# Minibinder interface with a bacterial DUF2087 domain-containing protein

Target, the DUF2087 domain-containing protein: MFFPPIPLIRREHIIMKLMLAGADSPETAMTLADAGVINPCGFRRITQALVGRGCLGRTDDDRYYIR

Starting minibinder, 94 residues: DLEEAIDRLEEKLKTGGFYDFDELYERLAEIARQAAAEGFRLVRDFARNAAEAIRFLREERAAGKISEEELEEVREEIISAVPDFRELERIERQ

Predicted starting complex, target first:
Amino acid sequence: MFFPPIPLIRREHIIMKLMLAGADSPETAMTLADAGVINPCGFRRITQALVGRGCLGRTDDDRYYIR
Amino acid sequence: DLEEAIDRLEEKLKTGGFYDFDELYERLAEIARQAAAEGFRLVRDFARNAAEAIRFLREERAAGKISEEELEEVREEIISAVPDFRELERIERQ
């Protein structure tokens, strides 16, 4: 199953920013804004889908890391 | 080489070439090919996915399916990828 163009670029953008920021565990998790994600409050359905699919982890205080 | 391909994308973006989708596709595909040849997997994957997205974007914009806000978001994300490509290359070279 493949993504439409906008969600595809957004997913790769989030993953790349978190990876470069070192957010790879619950201990190193950070907000999307701190990771440098463009429009961090936008496209929340894409962010939620990434967490639900296990691509990202989310902490109780809305910080994210790559799995 | 990969550094030259990244530089060419940056130059195109600085001269307002985001809306030249054929040229933008070629710049991203070149980055993907160079990254694959030199073993930079993360750069390769992003550039491939971005090139594929640009290929569809032309059709969807022409069909009125892409808002200007969405298009600007994609533009900003691709522009921000230039320094990220350089950083990933540096990290993966270690």

The site ran along the target's helical stretch from P5 to L20, flanked by loop residues including F2, I38, N39 and F43. It mixed hydrophobic side chains with the charged R10, E12 and K17, and the binder met it with helices 3 and 4. All structures and effects on binding described here were computed, not measured in a laboratory.

Each mutant was made from, and compared with, the reference: the best design up to that point.

## The central faces of helices 3 and 4

E76D+E77D shortened two binder glutamates. E76 had touched target I38, while E77 had lain against target I9, H13 and I38 and formed a salt bridge with R10. The model suggested much looser binding than for the starting design and gave no reliable pose. Aspartate may have brought its charge too near a largely hydrophobic patch.

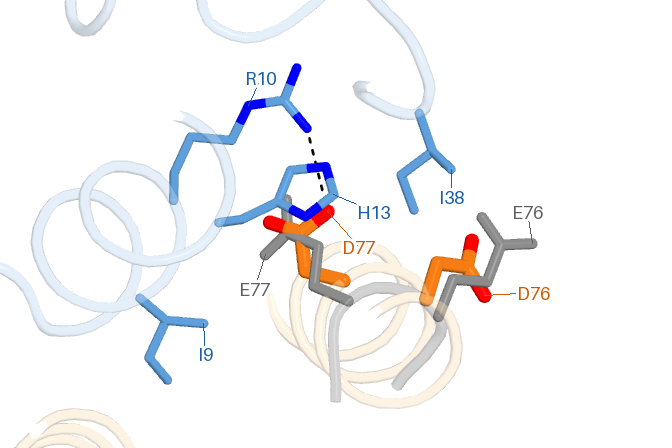
E76D+E77D beside target I9, R10, H13 and I38, with old side chains in gray, new ones in orange and target residues in blue. Throughout, dashed lines are the polar contacts of just the one model drawn; only those that persist from model to model count as bonds in the text.

N49Y+S80Q+D84F+L88I altered both helices. N49 had touched target L8 and hydrogen-bonded to E12, S80 had grazed target H13 and K17, and D84 and L88 had covered target M16 and L20, with D84 also pairing with K17. The mutant was predicted to fall far short of the reference. It could not be placed with confidence, leaving lost polar partners and added bulk as possible causes.

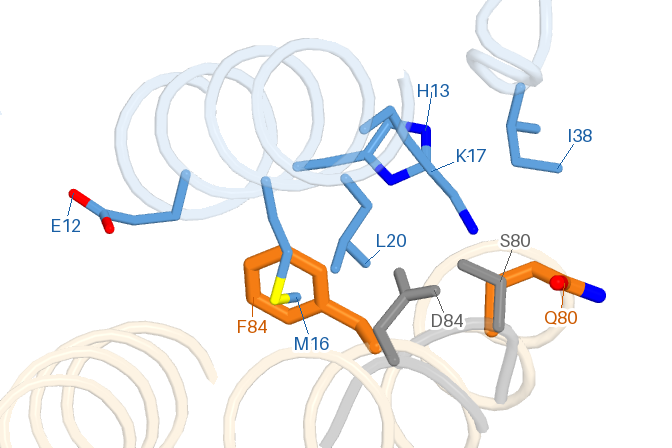
S80Q+D84F laid onto the reference pose, near target H13, M16, K17 and L20.

A53Q enlarged an alanine that had sat against target P5 and I9. In the prediction, this binder underperformed the reference. Q53 touched target L8 and I9, and binder E76 lost target I38, hinting that the longer side chain disturbed the fit.

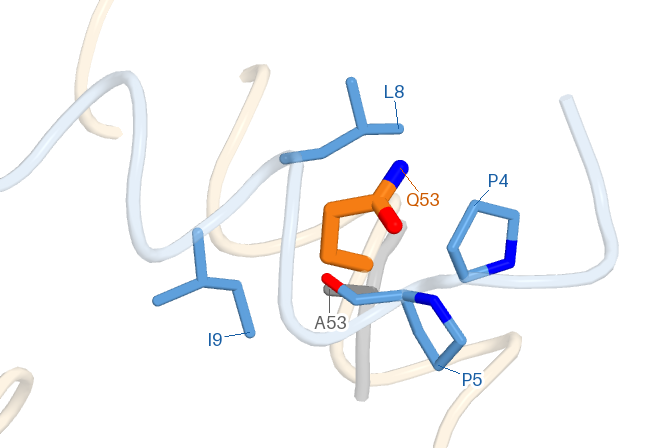
A53Q with target P4, P5, L8 and I9.

N49Y+E77V+A81F+D84E changed the polar partners of target E12, R10 and K17, plus an alanine that had brushed target M16. It yielded a far looser predicted binder. No dependable pose emerged, so contacts could not explain the loss.

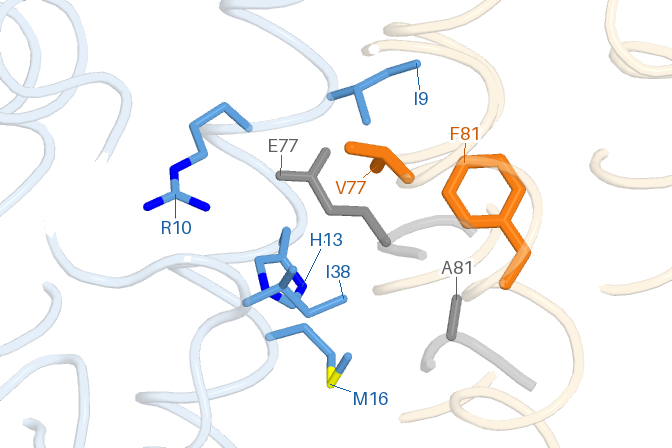
E77V+A81F with target I9, R10, H13, M16 and I38.

E76A+E77I removed both acids beside target I38, including the one paired with target R10. It was expected to strengthen the complex and became the reference. A76 and I77 kept the old packing without the salt bridge. Binder E52 gained target L8, and binder E73 gained target I6 and a hydrogen bond to N39. Nonpolar side chains probably suited this patch better, although neither mutation was tested alone.

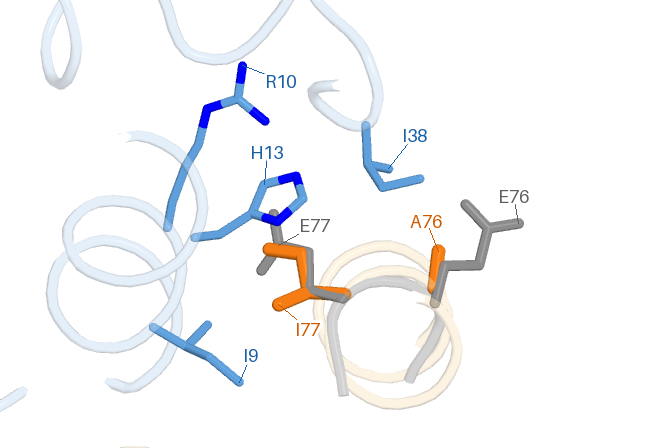
E76A+E77I with target I9, R10, H13 and I38.

D22E+A53F changed a helix 2 residue with no lasting target contact and the alanine resting on target P5. The modeled complex indicated much weaker binding. E22 stayed off the interface and F53 touched target P5 and I6, but binder N49 and E52 lost target L8, and binder L57 lost P5. As with glutamine, position 53 seemed short of room.

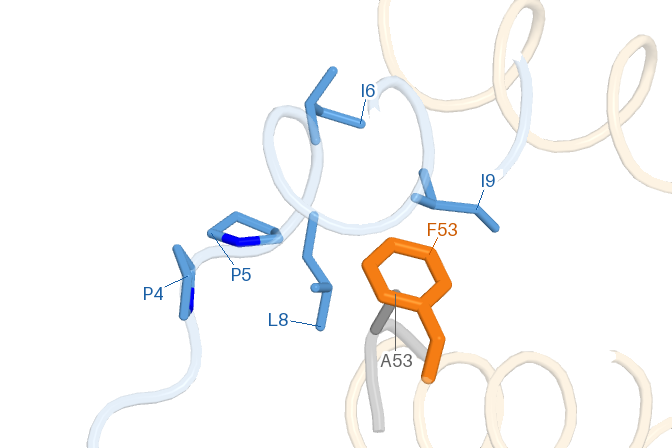
A53F with target P5, I6, L8 and I9.

I77P replaced the isoleucine nestled among target I9, R10, H13 and I38. Its computed standing was far below the reference. P77 retained only H13 and I38, and helix 3 contacts were rearranged. Proline lacks a backbone hydrogen-bond donor and probably distorted helix 4.

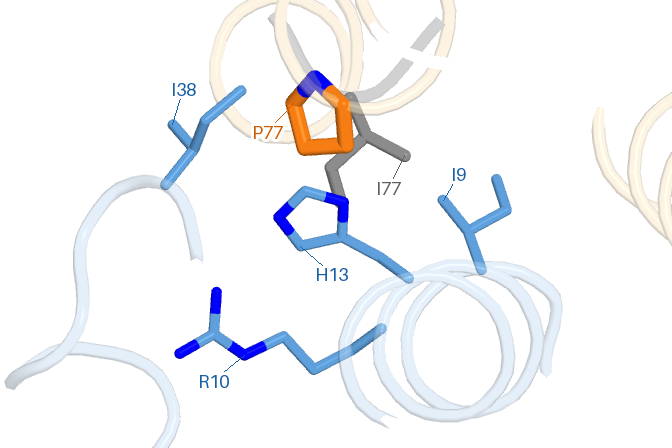
I77P with target I9, R10, H13 and I38.

## Toward the ends of the site

E73D shortened a residue that had touched target I6 and F43, paired with R10 and hydrogen-bonded to N39. This binder was predicted to outperform the reference and replaced it. D73 kept all those partners except I6, while binder S80 lost a hydrogen bond to target K17. The contacts did not explain the gain, though a shorter side chain may cost less to hold in place.

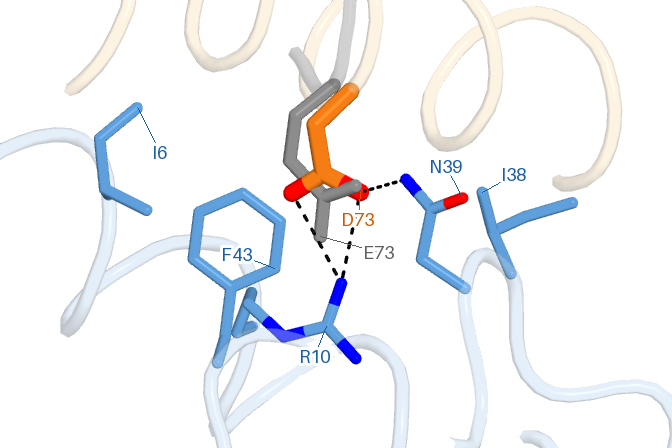
E73D with target I6, R10, N39 and F43.

E52S+D84N+F85Y+L88P changed the contact from E52 to target L8 and three residues over target M16, including the partner of K17. Modeling gave a much looser binder. The pose shifted: S52 only grazed target P5, N84 kept target M16 and L20 without the salt bridge, and Y85 and P88 made no stable contact. Gains elsewhere, including a hydrogen bond from binder R90 to the target L20 backbone, did not compensate. The lost charge and a helical proline were both plausible causes.

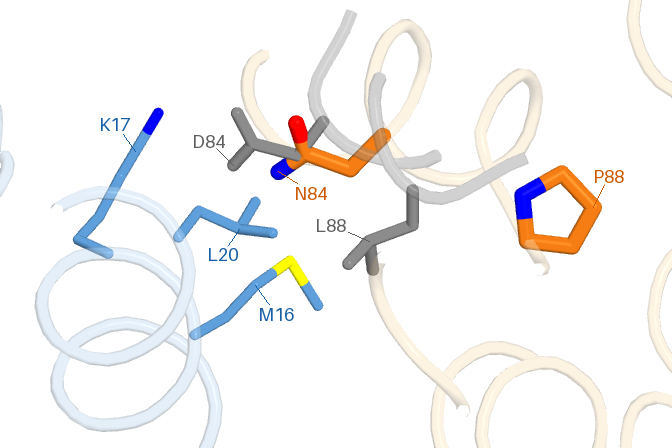
D84N+L88P with target M16, K17 and L20.

L57W enlarged a leucine lying against target P5. It was expected to weaken the complex greatly. W57 had no persistent target contact, binder E52 lost target L8, and binder E60 lost P5. The indole probably could not fit where leucine had.

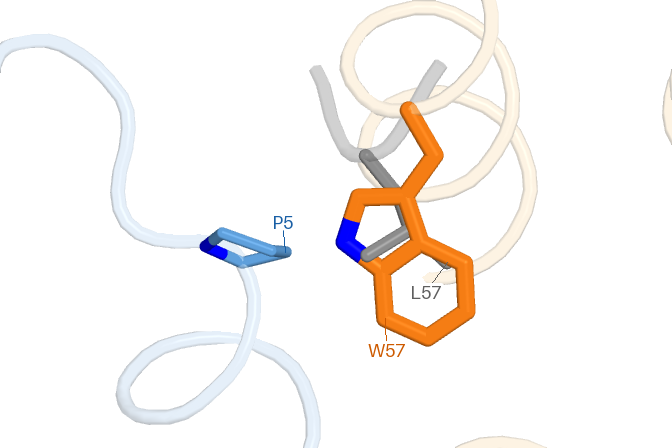
L57W with target P5.

## Around target I9 and E12

L57M+I77K changed that same leucine and the isoleucine contacting target I9, R10, H13 and I38. The model pointed to far looser binding, with no trustworthy pose. Lysine would bring positive charge into a hydrophobic patch beside R10, a likely penalty, though L57M may have contributed.

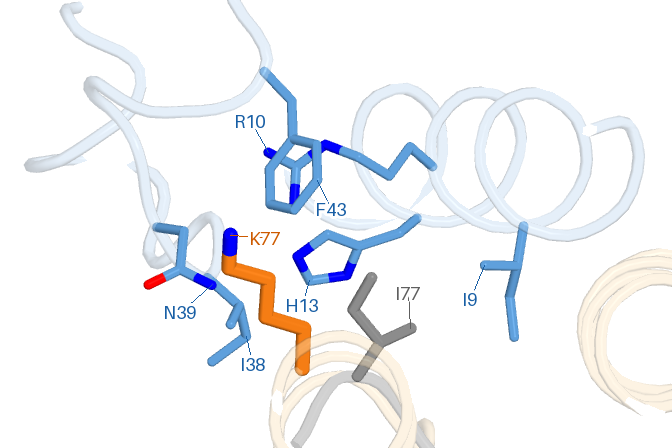
I77K laid onto the reference pose, near target I9, R10, H13 and I38.

K12L+A50L+I54M+E89A changed binder residues that had no regular target contact, apart from a glancing one between A50 and target I9. The set outperformed the reference in the prediction and was carried forward. L50 now met target I9 and E12, and M54 reached I9, while binder L12 and A89 stayed off the interface. Binder E52 lost target L8, and binder I77 lost target R10. Fuller burial of I9 was a plausible reason, but no mutation was isolated.

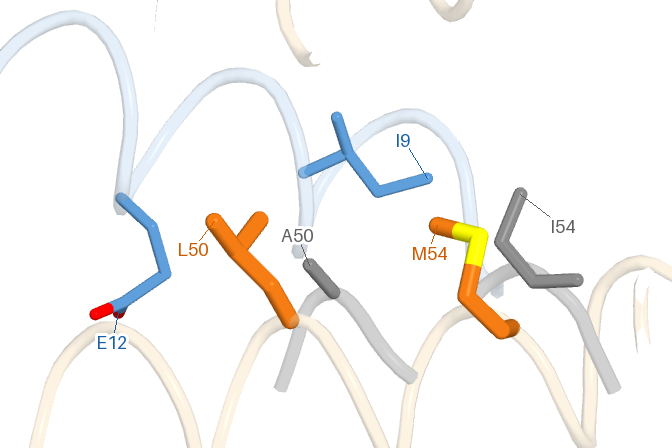
A50L+I54M with target I9 and E12.

F46E+E70W replaced a ring spanning target E12, I15, M16 and M19 and a glutamate touching target I6 and F43. The binder was computed to do far worse than the reference. E46 kept M16 and M19 but sat near the like charge of target E12. W70 added target I46, and binder F85 took over from L88 on target M16. Repulsion and loss of the ring probably outweighed any added packing.

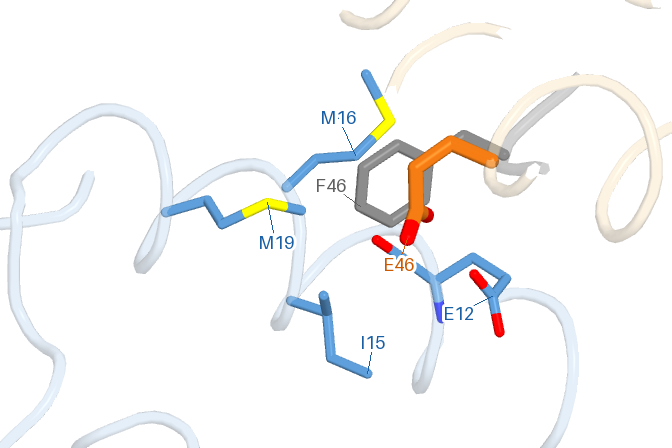
F46E with target E12, I15, M16 and M19.

F46M+L50K+E70P+D73N changed those two positions again, along with the leucine on target I9 and E12 and the aspartate bonded to target R10 and N39. Predicted binding was much looser. M46 retained only target M16, P70 only I6 and N73 only F43, while K50 skimmed target E12 and M16. Thinner packing and lost polar bonds probably both counted.

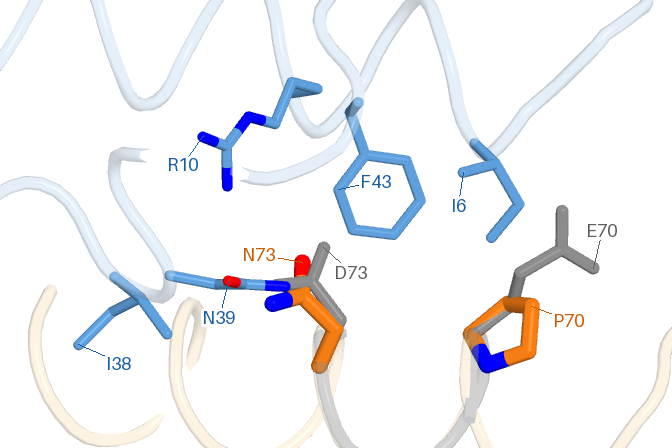
E70P+D73N with target I6, R10, N39 and F43.

I77V trimmed the side chain touching target I9, H13 and I38. It was expected to leave binding about unchanged, so the reference kept I77. V77 held the same partners, and binder D73 added packing against target R10. Either branched hydrophobic residue apparently sufficed.

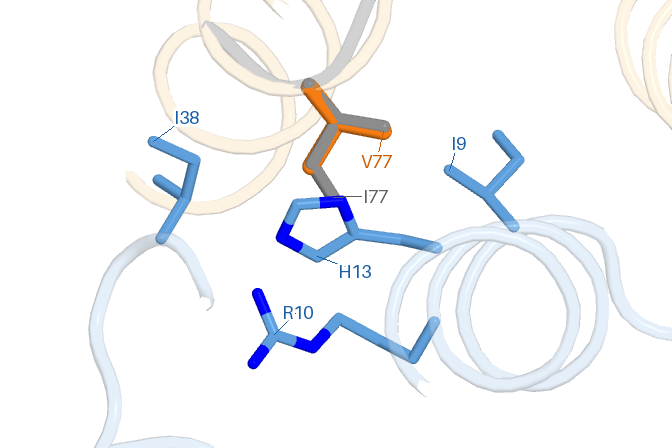
I77V with target I9, R10, H13 and I38.

## Along the site from target L20 to F2

L50T+D84F replaced the leucine on target I9 and E12 and the aspartate that had touched target M16 and L20 and paired with K17. The modeled complex suggested a large loss of affinity. T50 disengaged, and F84 kept M16 and L20 but not K17. Binder L42, M54 and D73 lost their links to target M19, I9 and N39, respectively. Uncovering I9 and breaking the salt bridge were both likely costs.

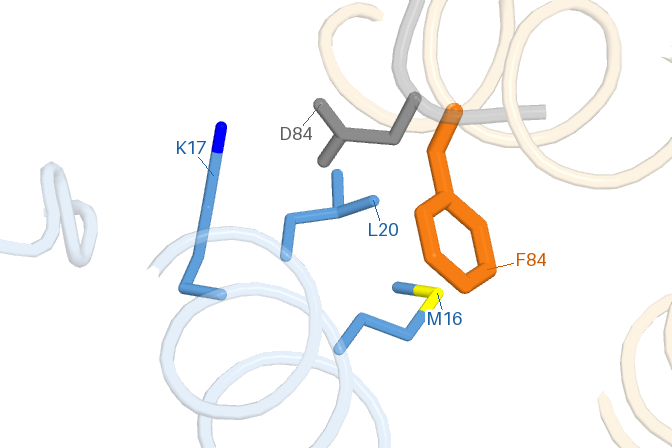
D84F with target M16, K17 and L20.

F56Q+V74L changed a ring resting on target F2 and P5 and a valine touching target I9. The pair was predicted to underperform the reference. Q56 kept only P5, L74 added target I6, and binder A53 and F85 gained target P5 and M16, respectively. However, binder D73 lost its salt bridge to target R10, which together with the loss of F2 may have outweighed those gains.

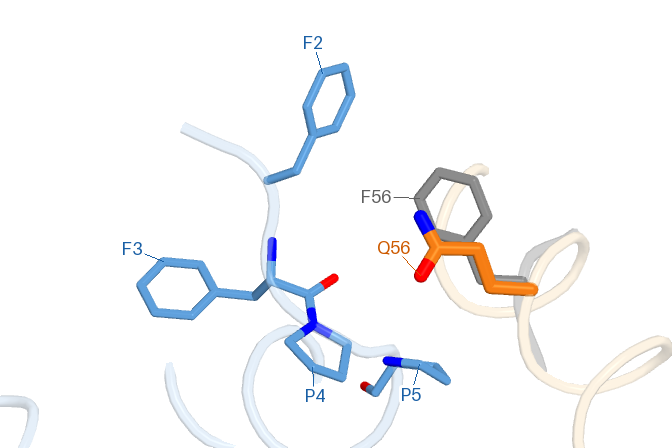
F56Q with target F2, F3, P4 and P5.

## The whole interface

The best design carried K12L+A50L+I54M+E73D+E76A+E77I+E89A. It was predicted to bind far better than the start, with a confidently modeled interface.

Final sequence: DLEEAIDRLEELLKTGGFYDFDELYERLAEIARQAAAEGFRLVRDFARNLAEAMRFLREERAAGKISEEELEDVRAIIISAVPDFRELARIERQ

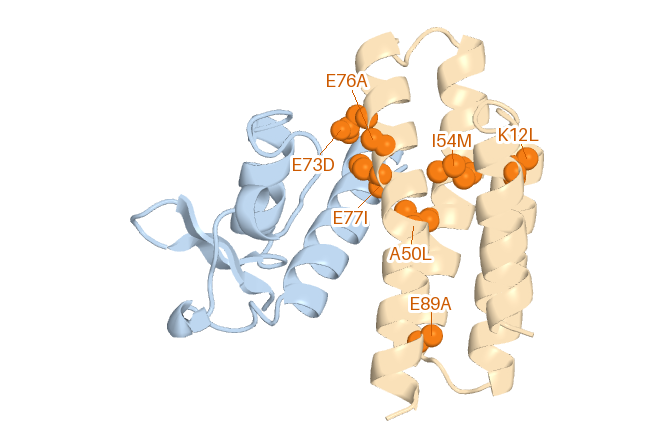
The final complex, with the target in pale blue, the binder in pale orange and side chains that differ from the start as orange spheres.

The predictions favored a hydrophobic center over target I9, H13 and I38: isoleucine or valine at binder position 77, accompanied by A76, L50 and M54. On either side, the preferred design kept binder F46 over target I15, M16 and M19, binder F56 and L57 around target P5, and binder L88 on target M16 and L20. Short acids served as polar anchors, with binder D73 meeting target R10 and N39, and binder D84 meeting target K17. Most of these preferences came from combined mutations, and only positions 53, 57, 73 and 77 were varied alone.

The predictions disfavored enlarging binder A53, tryptophan at 57 and proline at 77. With less certainty, they also argued against replacing D84, placing an acid at 46 beside target E12, or putting charge at 50 or 77.